# Antibody Fv variants against a DUF1330 protein

The target is a DUF1330 domain-containing protein from Pseudomonadota.

Target sequence (residues cited without a prefix): MKGYLVLDLAIKNLEEFLEYAERIPAQIEKHKGKYIVKGVVPEKIEGNWLPERLVVLEFASEKNAKEFLEDTESKKLFKLRHSSTKSNLIYAVGCE

Starting Fv (heavy chain H: and light chain L:, each numbered sequentially): VH: EVQLVQSGAEVKKPGESLKISCKGSGYTSDSPDMGWVRQMPGKGLEWMGIIMIDTSKTRYSPSFQGQVTISADKSITTAYLQWSSLKASDTAMYYCARPDSDGDATAIALWGQGTLVTVSS VL: DIVMTQTPLSSPVTLGQPASISCRSSQSLDANGGLIILSWLQQRPGQPPRLLIYEASRRESGVPDRFSGSGAGTDFTLKISRVEAEDVGVYYCMQLRQLPFTFGGGTKVEIK

Computed backbone of the complex, before any changes:
């Protein structure tokens, strides 16, 4: 079963965010993840959820997604994301 | 509505000092970075530098490093641009400018009205 | 420093006709995360600059839809589909990809 990380974010510090964005793809690839939606500004269809940007990552398995989240190098980059954005991150299991 | 309000026009002689100001109004944001832009008469825009008002950390464009001082007073959300000894070549319009505090910080969305500085002998 | 080169220097346009302004950067303005860190500013006579377009193609709130931006990498275009009298002024591209931020030399749009 594939695993999905869904991130909404608003950039608050451009310079720090750019460092994060430069380095995080290597961590995603290391753990067999890939971008499905890469920082796109979503179109509101209904409801009150209004993210500035949306990221969706697909991992080959739940284990891969958990290892990505627990990786020491990933956690350093998450600190950059936390300091440079207002963001929320959730996990969901896929159908396949 | 958020506005950036700059101090009034200045007429000075070479060798005099000057400090001009830019105050943010209508803001409740905690991230008030402030940049300064020069526009010489009849010329384009030049980025001078930026200050993070909360920390007073500054970054200057190389051509302005050592030529001006950018500073801030965070208690009144005001940034300053100052010269210790003006030259005739400092004659220009000076704008303060910053990112929008409520959106993505990927653009300079807010601009002051400008302060005209005239330096003549 | 990233050098920004604008063409043309002057763009006289018949009222109601389109205008197109080009900007080229000495380095790519693309960043990871799908960002293209290029803005377009308008400066009407006697006024401060005003943000029109950011991230190459996103229109700032309150900017008419006759303004559109496009491009990626090092080549960018601002288009005005139907020039109006209020569009007279100087247009600048600006990069925020790295410090120091830099501007193009400007393009004067005027009614002929």
């Amino acid at each position: 079963m594939k695993g999905y990380l869904v991130l909404d974010l608003a950039i608050k510090n451009l310079e720090e965010f750019l460092e994060y964005a430069e380095r995080i793809p290597a961590q995603i690839e290391k753990h067999k993840g890939k971008y499905i939606v890469k920082g796109v500004v979503p179109e509101k269809i209904e409801g009150n959820w209004l993210p500035e940007r949306l990221v969706v990552l697909e991992f080959a398995s739940e284990k891969n997604a958990k290892e990505f989240l627990e990786d020491t190098e990933s956690k350093k980059l998450f600190k950059l994301r936390h300091s440079s954005t207002k963001s929320n991150l959730i996990y969901a299991v896929g159908c396949e | 509505e958020v506005q950036l309000v700059q101090s009034g026009a200045e007429v000075k002689k070479p060798g005099e000092s000057l400090k001009i100001s830019c105050k943010g109004s209508g803001y409740t944001s905690d991230s008030p970075d402030m940049g300064w832009v020069r526009q010489m008469p009849g010329k384009g825009l030049e980025w001078m530098g930026i200050i993070m008002i909360d920390t007073s950390k500054t970054r200057y464009s190389p051509s302005f490093q050592g030529q001006v001082t950018i500073s801030a007073d965070k208690s009144i959300t005001t940034a300053y641009l100052q010269w210790s000894s003006l030259k005739a070549s400092d004659t220009a319009m000076y704008y303060c400018a910053r990112p929008d505090s409520d959106g993505d910080a990927t653009a300079i969305a807010l601009w002051g009205q400008g302060t005209l500085v005239t330096v003549s002998s | 420093d990233i050098v920004m080169t604008q063409t043309p220097l002057s763009s006289p346009v018949t009222l109601g006709q389109p205008a197109s302004i080009s900007c080229r950067s000495s380095q790519s303005l693309d960043a990871n995360g799908g960002l293209i860190i290029l803005s377009w500013l308008q400066q009407r006579p006697g006024q401060p600059p005003r943000l029109l377009i950011y991230e190459a193609s996103r229109r700032e709130s309150g900017v008419p839809d006759r303004f559109s931006g496009s491009g990626a990498g090092t080549d960018f275009t601002l288009k005005i589909s139907r020039v109006e009298a209020e569009d007279v002024g100087v247009y600048y591209c600006m990069q925020l990809r790295q410090l120091p931020f830099t501007f193009g030399g400007g393009t004067k749009v005027e009614i002929k």

All structures and effects on binding described here are computed, and none has been measured.

## CDR-H3 and CDR-L1

Step 1 makes the change H:G103→D in CDR-H3, where the glycine only grazes I11 and K12 at the end of a target strand. The change is predicted to be strongly deleterious, and the starting design remains the parent. The variant cannot be placed reliably on the target, so there are no new contacts from which to read a cause.

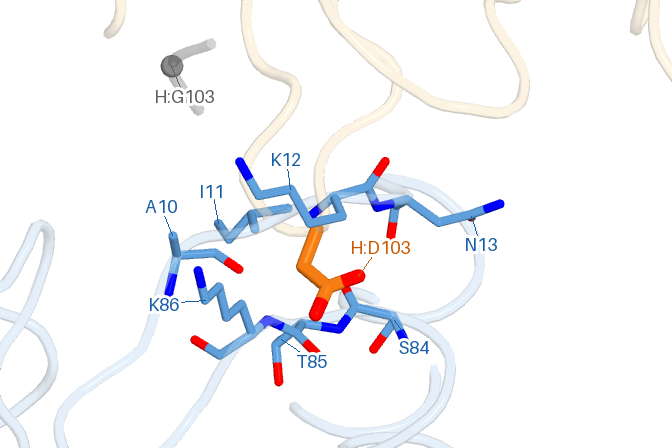
H:G103→D laid onto the parent's pose near I11, K12, N13 and K86, with the old side chain gray, the new one orange and target residues blue. These views use one predicted model apiece and draw its polar contacts as dashes; the text follows the consensus of the predictions, so the two can differ.

Step 2 tries L:G33→L in CDR-L1, replacing a glycine that makes faint contact with K38 and G39. Here the prediction is strongly beneficial, and the variant becomes the parent. The leucine lies against F17 and A21 on the target's helix and Y35 and K38 on a neighbouring strand. Elsewhere, H:D104 gains packing against I11, while L:I37 loses it against L18. The likely source of the gain is that leucine buries nonpolar surface between helix and strand that glycine cannot reach.

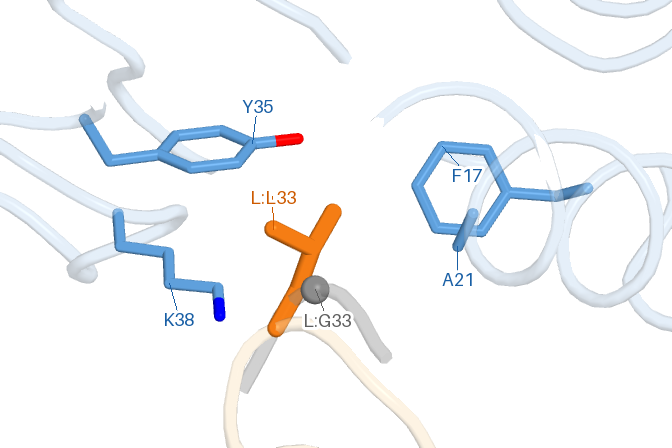
L:G33→L with target residues F17, A21, Y35 and K38.

Back in CDR-H3, step 3 is H:T106→F, at a threonine lightly touching I11, L14 and R53. It is predicted to be strongly deleterious and is dropped. The ring does pack against I11 and L14, but H:D104 loses its packing with I11 and E52. The loop probably has to shift to house the ring, at a cost greater than the added hydrophobic contact repays.

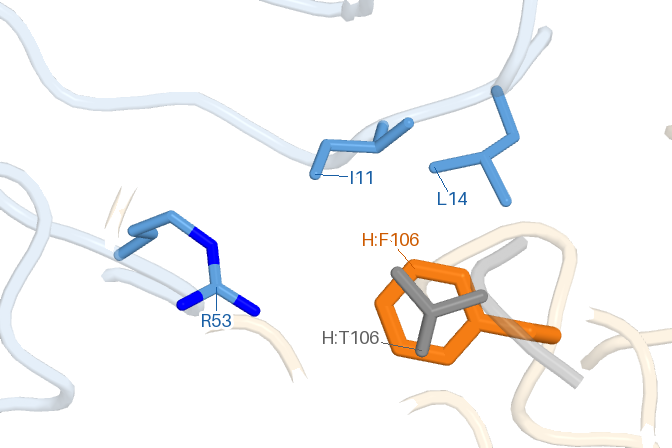
H:T106→F beside target residues I11, L14 and R53.

Step 4 exchanges one isomer for another, L:I37→L, where the isoleucine rests on L14. The exchange is predicted to be beneficial and is carried forward. Leucine keeps L14 and also reaches L18, one helical turn along, recovering the contact lost in step 2. With size and hydrophobicity essentially unchanged, shape is the likely explanation: leucine branches farther from the backbone and seems to fit this helix face better.

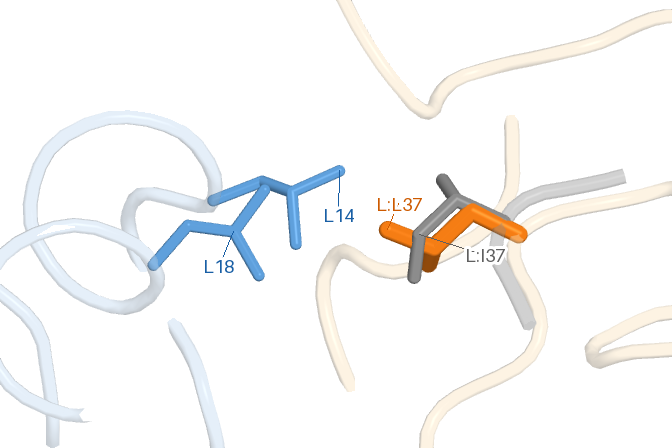
L:I37→L against target residues L14 and L18.

## The light-chain loops along the helix and sheet

Step 5 combines L:L33→W with L:L99→K. The first leucine sits among F17, A21, Y35 and K38, and the second, in CDR-L3, just brushes E15. Together the changes are predicted to be neutral, so the parent stands. The tryptophan keeps F17, A21 and K38, gives up Y35 and extends to L9, G39 and V55, while the lysine forms a salt bridge with E15. Meanwhile H:A105 loses its packing against I11. Gains and losses may cancel, but the effect of either change alone is unknown.

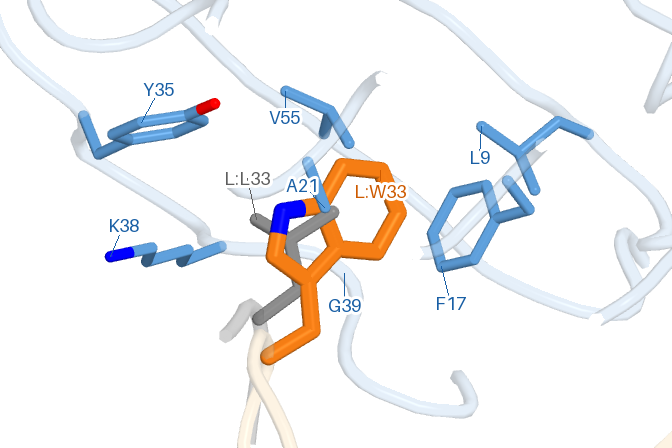
L:L33→W among target residues L9, F17, A21, Y35, K38, G39 and V55.

In step 6, L:L33→D replaces the same leucine, with its contacts to F17, A21, Y35 and K38. The predicted effect is strongly deleterious, and leucine stays. Aspartate makes only glancing contact with those residues and G39. It probably pays both for the lost packing and for bringing a carboxylate, which prefers water, into a largely nonpolar site.

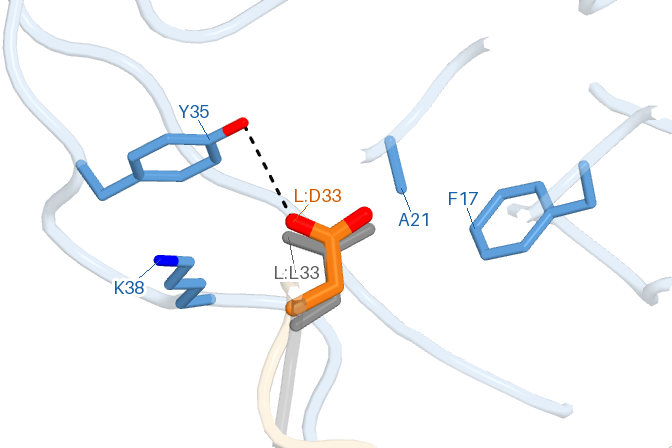
L:L33→D with target residues F17, A21, Y35 and K38.

Step 7 pairs L:L35→W, at a leucine packed against I11 and F17, with L:R97→F, at a CDR-L3 arginine that skims L18. This pair is predicted to be strongly deleterious, and neither change is kept. The tryptophan retains I11 and F17, adds G39 and R53, and hydrogen-bonds to the G39 backbone, whereas the phenylalanine still hardly meets L18. L:N32 gains a backbone hydrogen bond with K38, and H:G103 loses one with K12. The bulky indole may disturb the seating of CDR-H3, or losing the arginine's charge near an acidic helix may matter. The contacts do not settle which.

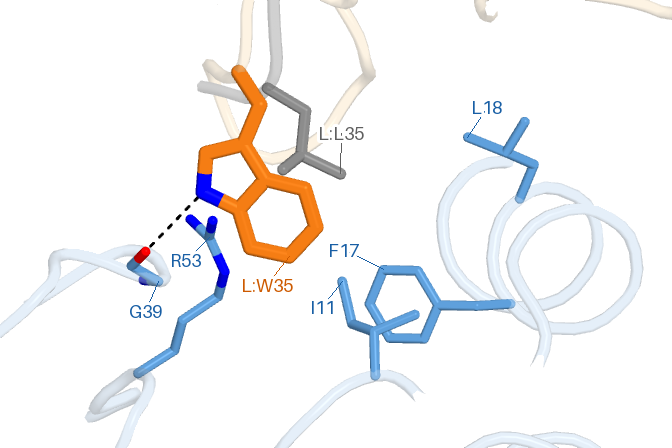
L:L35→W with target residues I11, F17, L18, G39 and R53.

## The heavy-chain loops near K12 and E15

Step 8 brings H:P32→N in CDR-H1 together with H:D102→K in CDR-H3. The proline is in marginal contact with K12, and the aspartate with K12 and E52. The result is predicted to be neutral, leaving the parent as it is. The asparagine finds no lasting partner, and the lysine only grazes E52, with no salt bridge. Both positions seem peripheral, which would explain why even a charge reversal is tolerated in this pair.

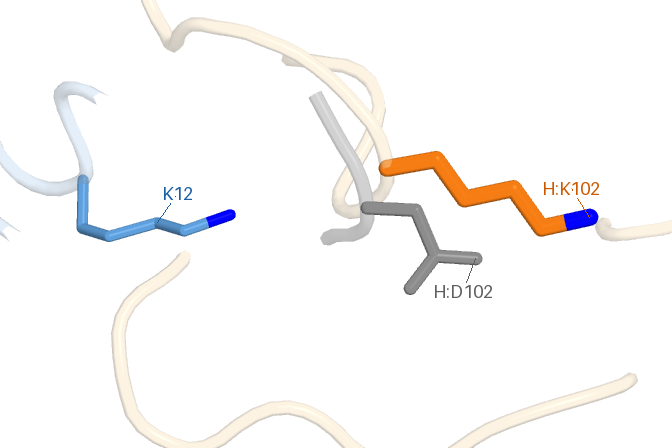
H:D102→K near target residue K12.

Step 9, H:R59→G, removes a CDR-H2 side chain that forms a salt bridge with E15. Its removal is predicted to be neutral, and the parent keeps the arginine. Glycine has no persistent contact with the target, so the bridge appears to contribute little. That is common for ion pairs near solvent, where water competes well for both charges.

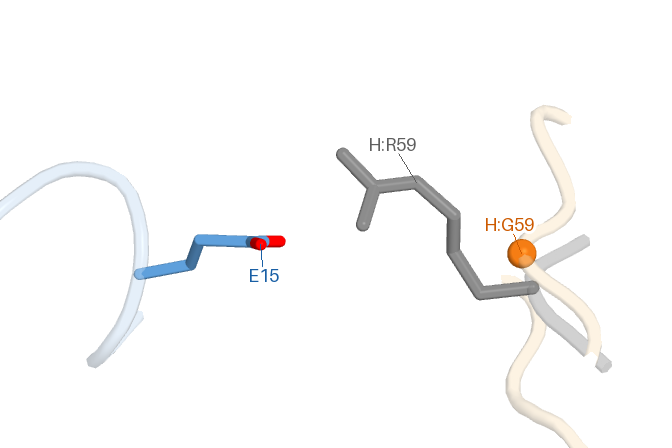
H:R59→G opposite target residue E15.

## Light-chain contacts at R53, A21 and E22

Step 10 makes L:E55→D in CDR-L2, where the glutamate is salt-bridged to R53 on the target's sheet. The change is predicted to be deleterious and is set aside. Aspartate still pairs with R53, and H:T106 even gains a hydrogen bond to that arginine, so the contacts alone do not explain the loss. Possibly the shorter side chain holds the bridge only with poorer geometry.

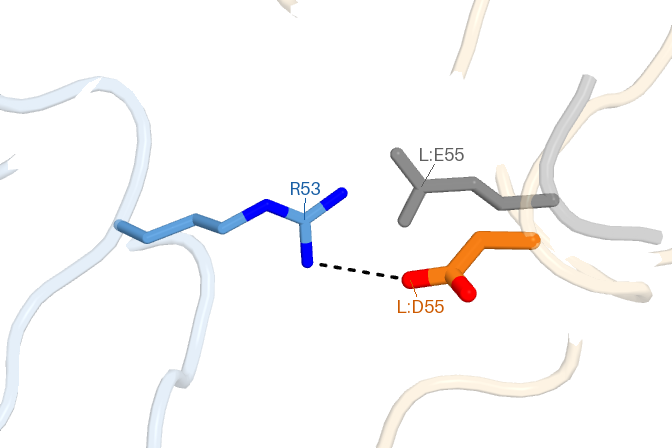
L:E55→D beside target residue R53.

Step 11 turns to L:N32→Y in CDR-L1. The asparagine packs against A21 and hydrogen-bonds both to its backbone and to E22. Tyrosine is predicted to be deleterious here, and the parent is unchanged. The ring lies on A21 and E22 but makes neither hydrogen bond, which suggests that packing is a poor substitute for the amide's polar contacts.

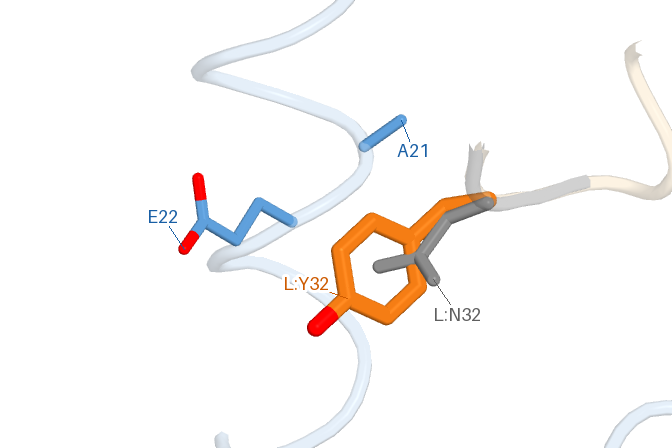
L:N32→Y at target residues A21 and E22.

Step 12, L:E55→K, reverses the charge of the glutamate that pairs with R53. The reversal is predicted to be strongly deleterious, so glutamate remains. The salt bridge gives way to a positive charge close to R53, and L:R58 no longer sits near that arginine. Lost attraction and added repulsion are the likely causes. Taken with step 10, this implies that both charge and reach matter at this position.

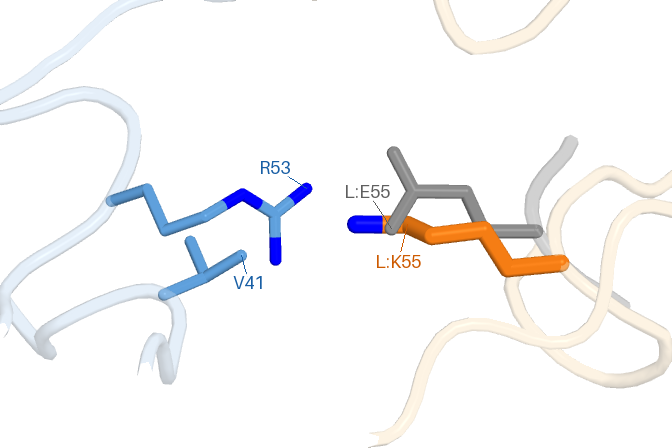
L:E55→K with target residues V41 and R53.

In step 13, L:N32→F replaces the asparagine that hydrogen-bonds to E22 and the A21 backbone. The prediction is deleterious, and the change is not retained. Like tyrosine, phenylalanine rests against A21 and E22 without those bonds. Since the ring fares similarly with or without a hydroxyl, the missing amide is a plausible common cause.

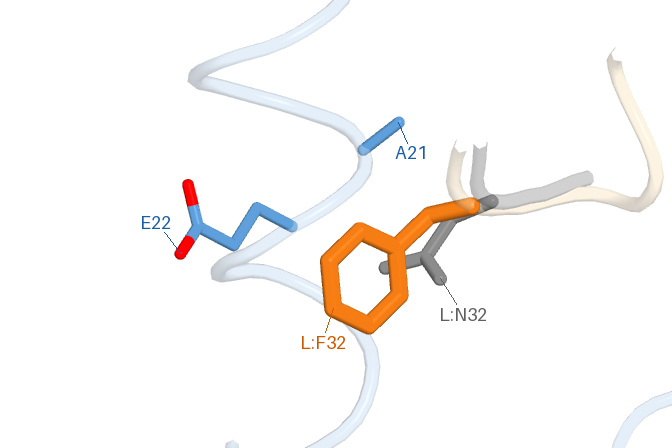
L:N32→F at target residues A21 and E22.

## Around K12, N13 and K38

Step 14 is H:G103→E, at a glycine that in the current parent makes a backbone hydrogen bond with K12. It is predicted to be neutral, and glycine is kept. The glutamate lacks that bond and touches I11, K12 and E52 only lightly. Neither a side chain nor a negative charge is therefore ruled out here, despite step 1. Glutamate's extra methylene may carry the carboxylate clear of the interface, but the parents also differ, so the comparison is imperfect.

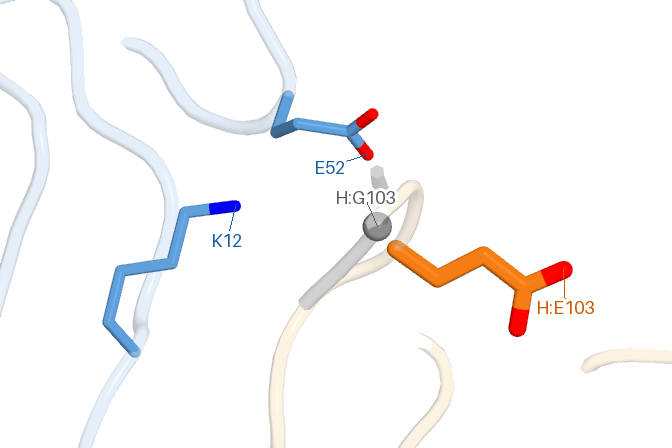
H:G103→E near target residues K12 and E52.

Step 15 changes both chains, with H:D33→M and L:G34→S. The aspartate has only slight contact with N13, and the glycine has no steady contact with the target. The combination is predicted to be beneficial, and both changes enter the parent. The serine hydrogen-bonds to the K38 backbone, the methionine makes no lasting target contact, and H:D30 now packs against K12. The serine's bond is an attractive explanation, but the methionine could help indirectly by repositioning CDR-H1, so the credit stays with the pair.

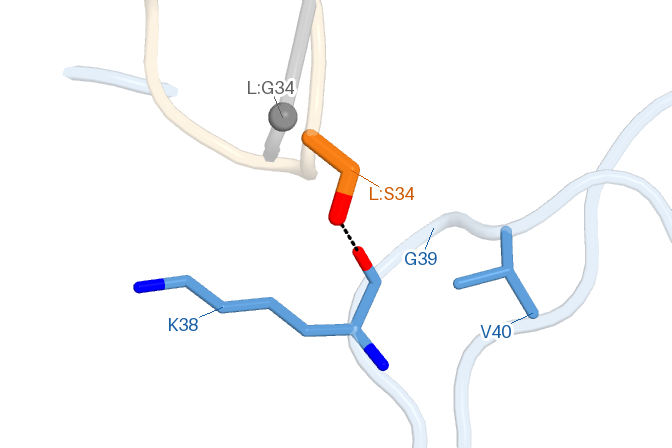
L:G34→S alongside target residues K38, G39 and V40.

Step 16 makes H:M52→N in CDR-H2, where the methionine just reaches N13. Its predicted effect is neutral, and methionine stays. Asparagine is equally loose against N13, and H:S101 loses a backbone hydrogen bond with K12. Neither that bond nor the choice between these side chains appears to count for much.

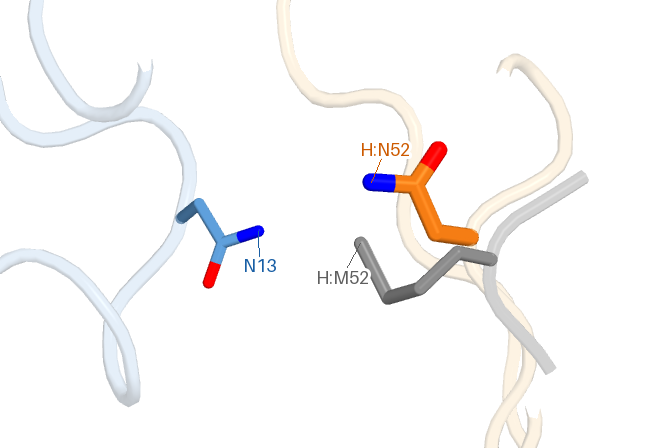
H:M52→N next to target residue N13.

## The interface as a whole

The best design is the one from step 15, carrying L:G33→L, L:I37→L, H:D33→M and L:G34→S. Relative to the start, these changes together are predicted to be strongly beneficial, and the interface is modelled with confidence.

Final Fv: VH: EVQLVQSGAEVKKPGESLKISCKGSGYTSDSPMMGWVRQMPGKGLEWMGIIMIDTSKTRYSPSFQGQVTISADKSITTAYLQWSSLKASDTAMYYCARPDSDGDATAIALWGQGTLVTVSS VL: DIVMTQTPLSSPVTLGQPASISCRSSQSLDANLSLILLSWLQQRPGQPPRLLIYEASRRESGVPDRFSGSGAGTDFTLKISRVEAEDVGVYYCMQLRQLPFTFGGGTKVEIK

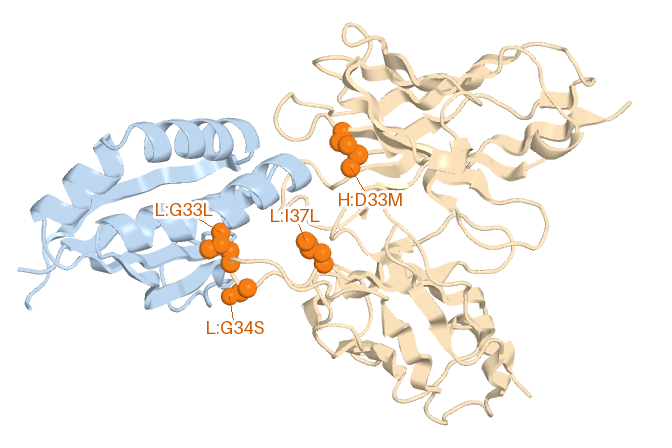
The final complex, with the target pale blue, the binder pale orange and the side chains that differ from the start as orange spheres.

The predictions favor a binder that lays aliphatic CDR-L1 side chains across the target's helix and adjoining strands. L:L33 fills the space among F17, A21, Y35 and K38, L:L35 covers I11 and F17, and L:L37 spans L14 and L18. Glycine and aspartate are both poor at L:33. Tryptophan at L:33 or L:35, tried only alongside other changes, adds contacts without a predicted gain.

Around that patch, the predictions favor well-placed polar groups: asparagine at L:32 for the A21 backbone and glutamate at L:55 for R53. Serine at L:34, bonded to the K38 backbone, is favored in company with methionine at H:33. In CDR-H3, H:D104 and H:A105 hydrogen-bond to the I11 backbone and H:D104 pairs with R53, although neither position is varied here.

The computed results argue against aromatic rings at L:32, phenylalanine at H:106, aspartate at H:103, and a shorter acid or especially a positive charge at L:55. Salt bridges to E15 and the changes tried at H:32, H:52 and H:102 appear to offer little. What the predictions reward most is a snug hydrophobic fit that leaves the neighbouring polar contacts intact.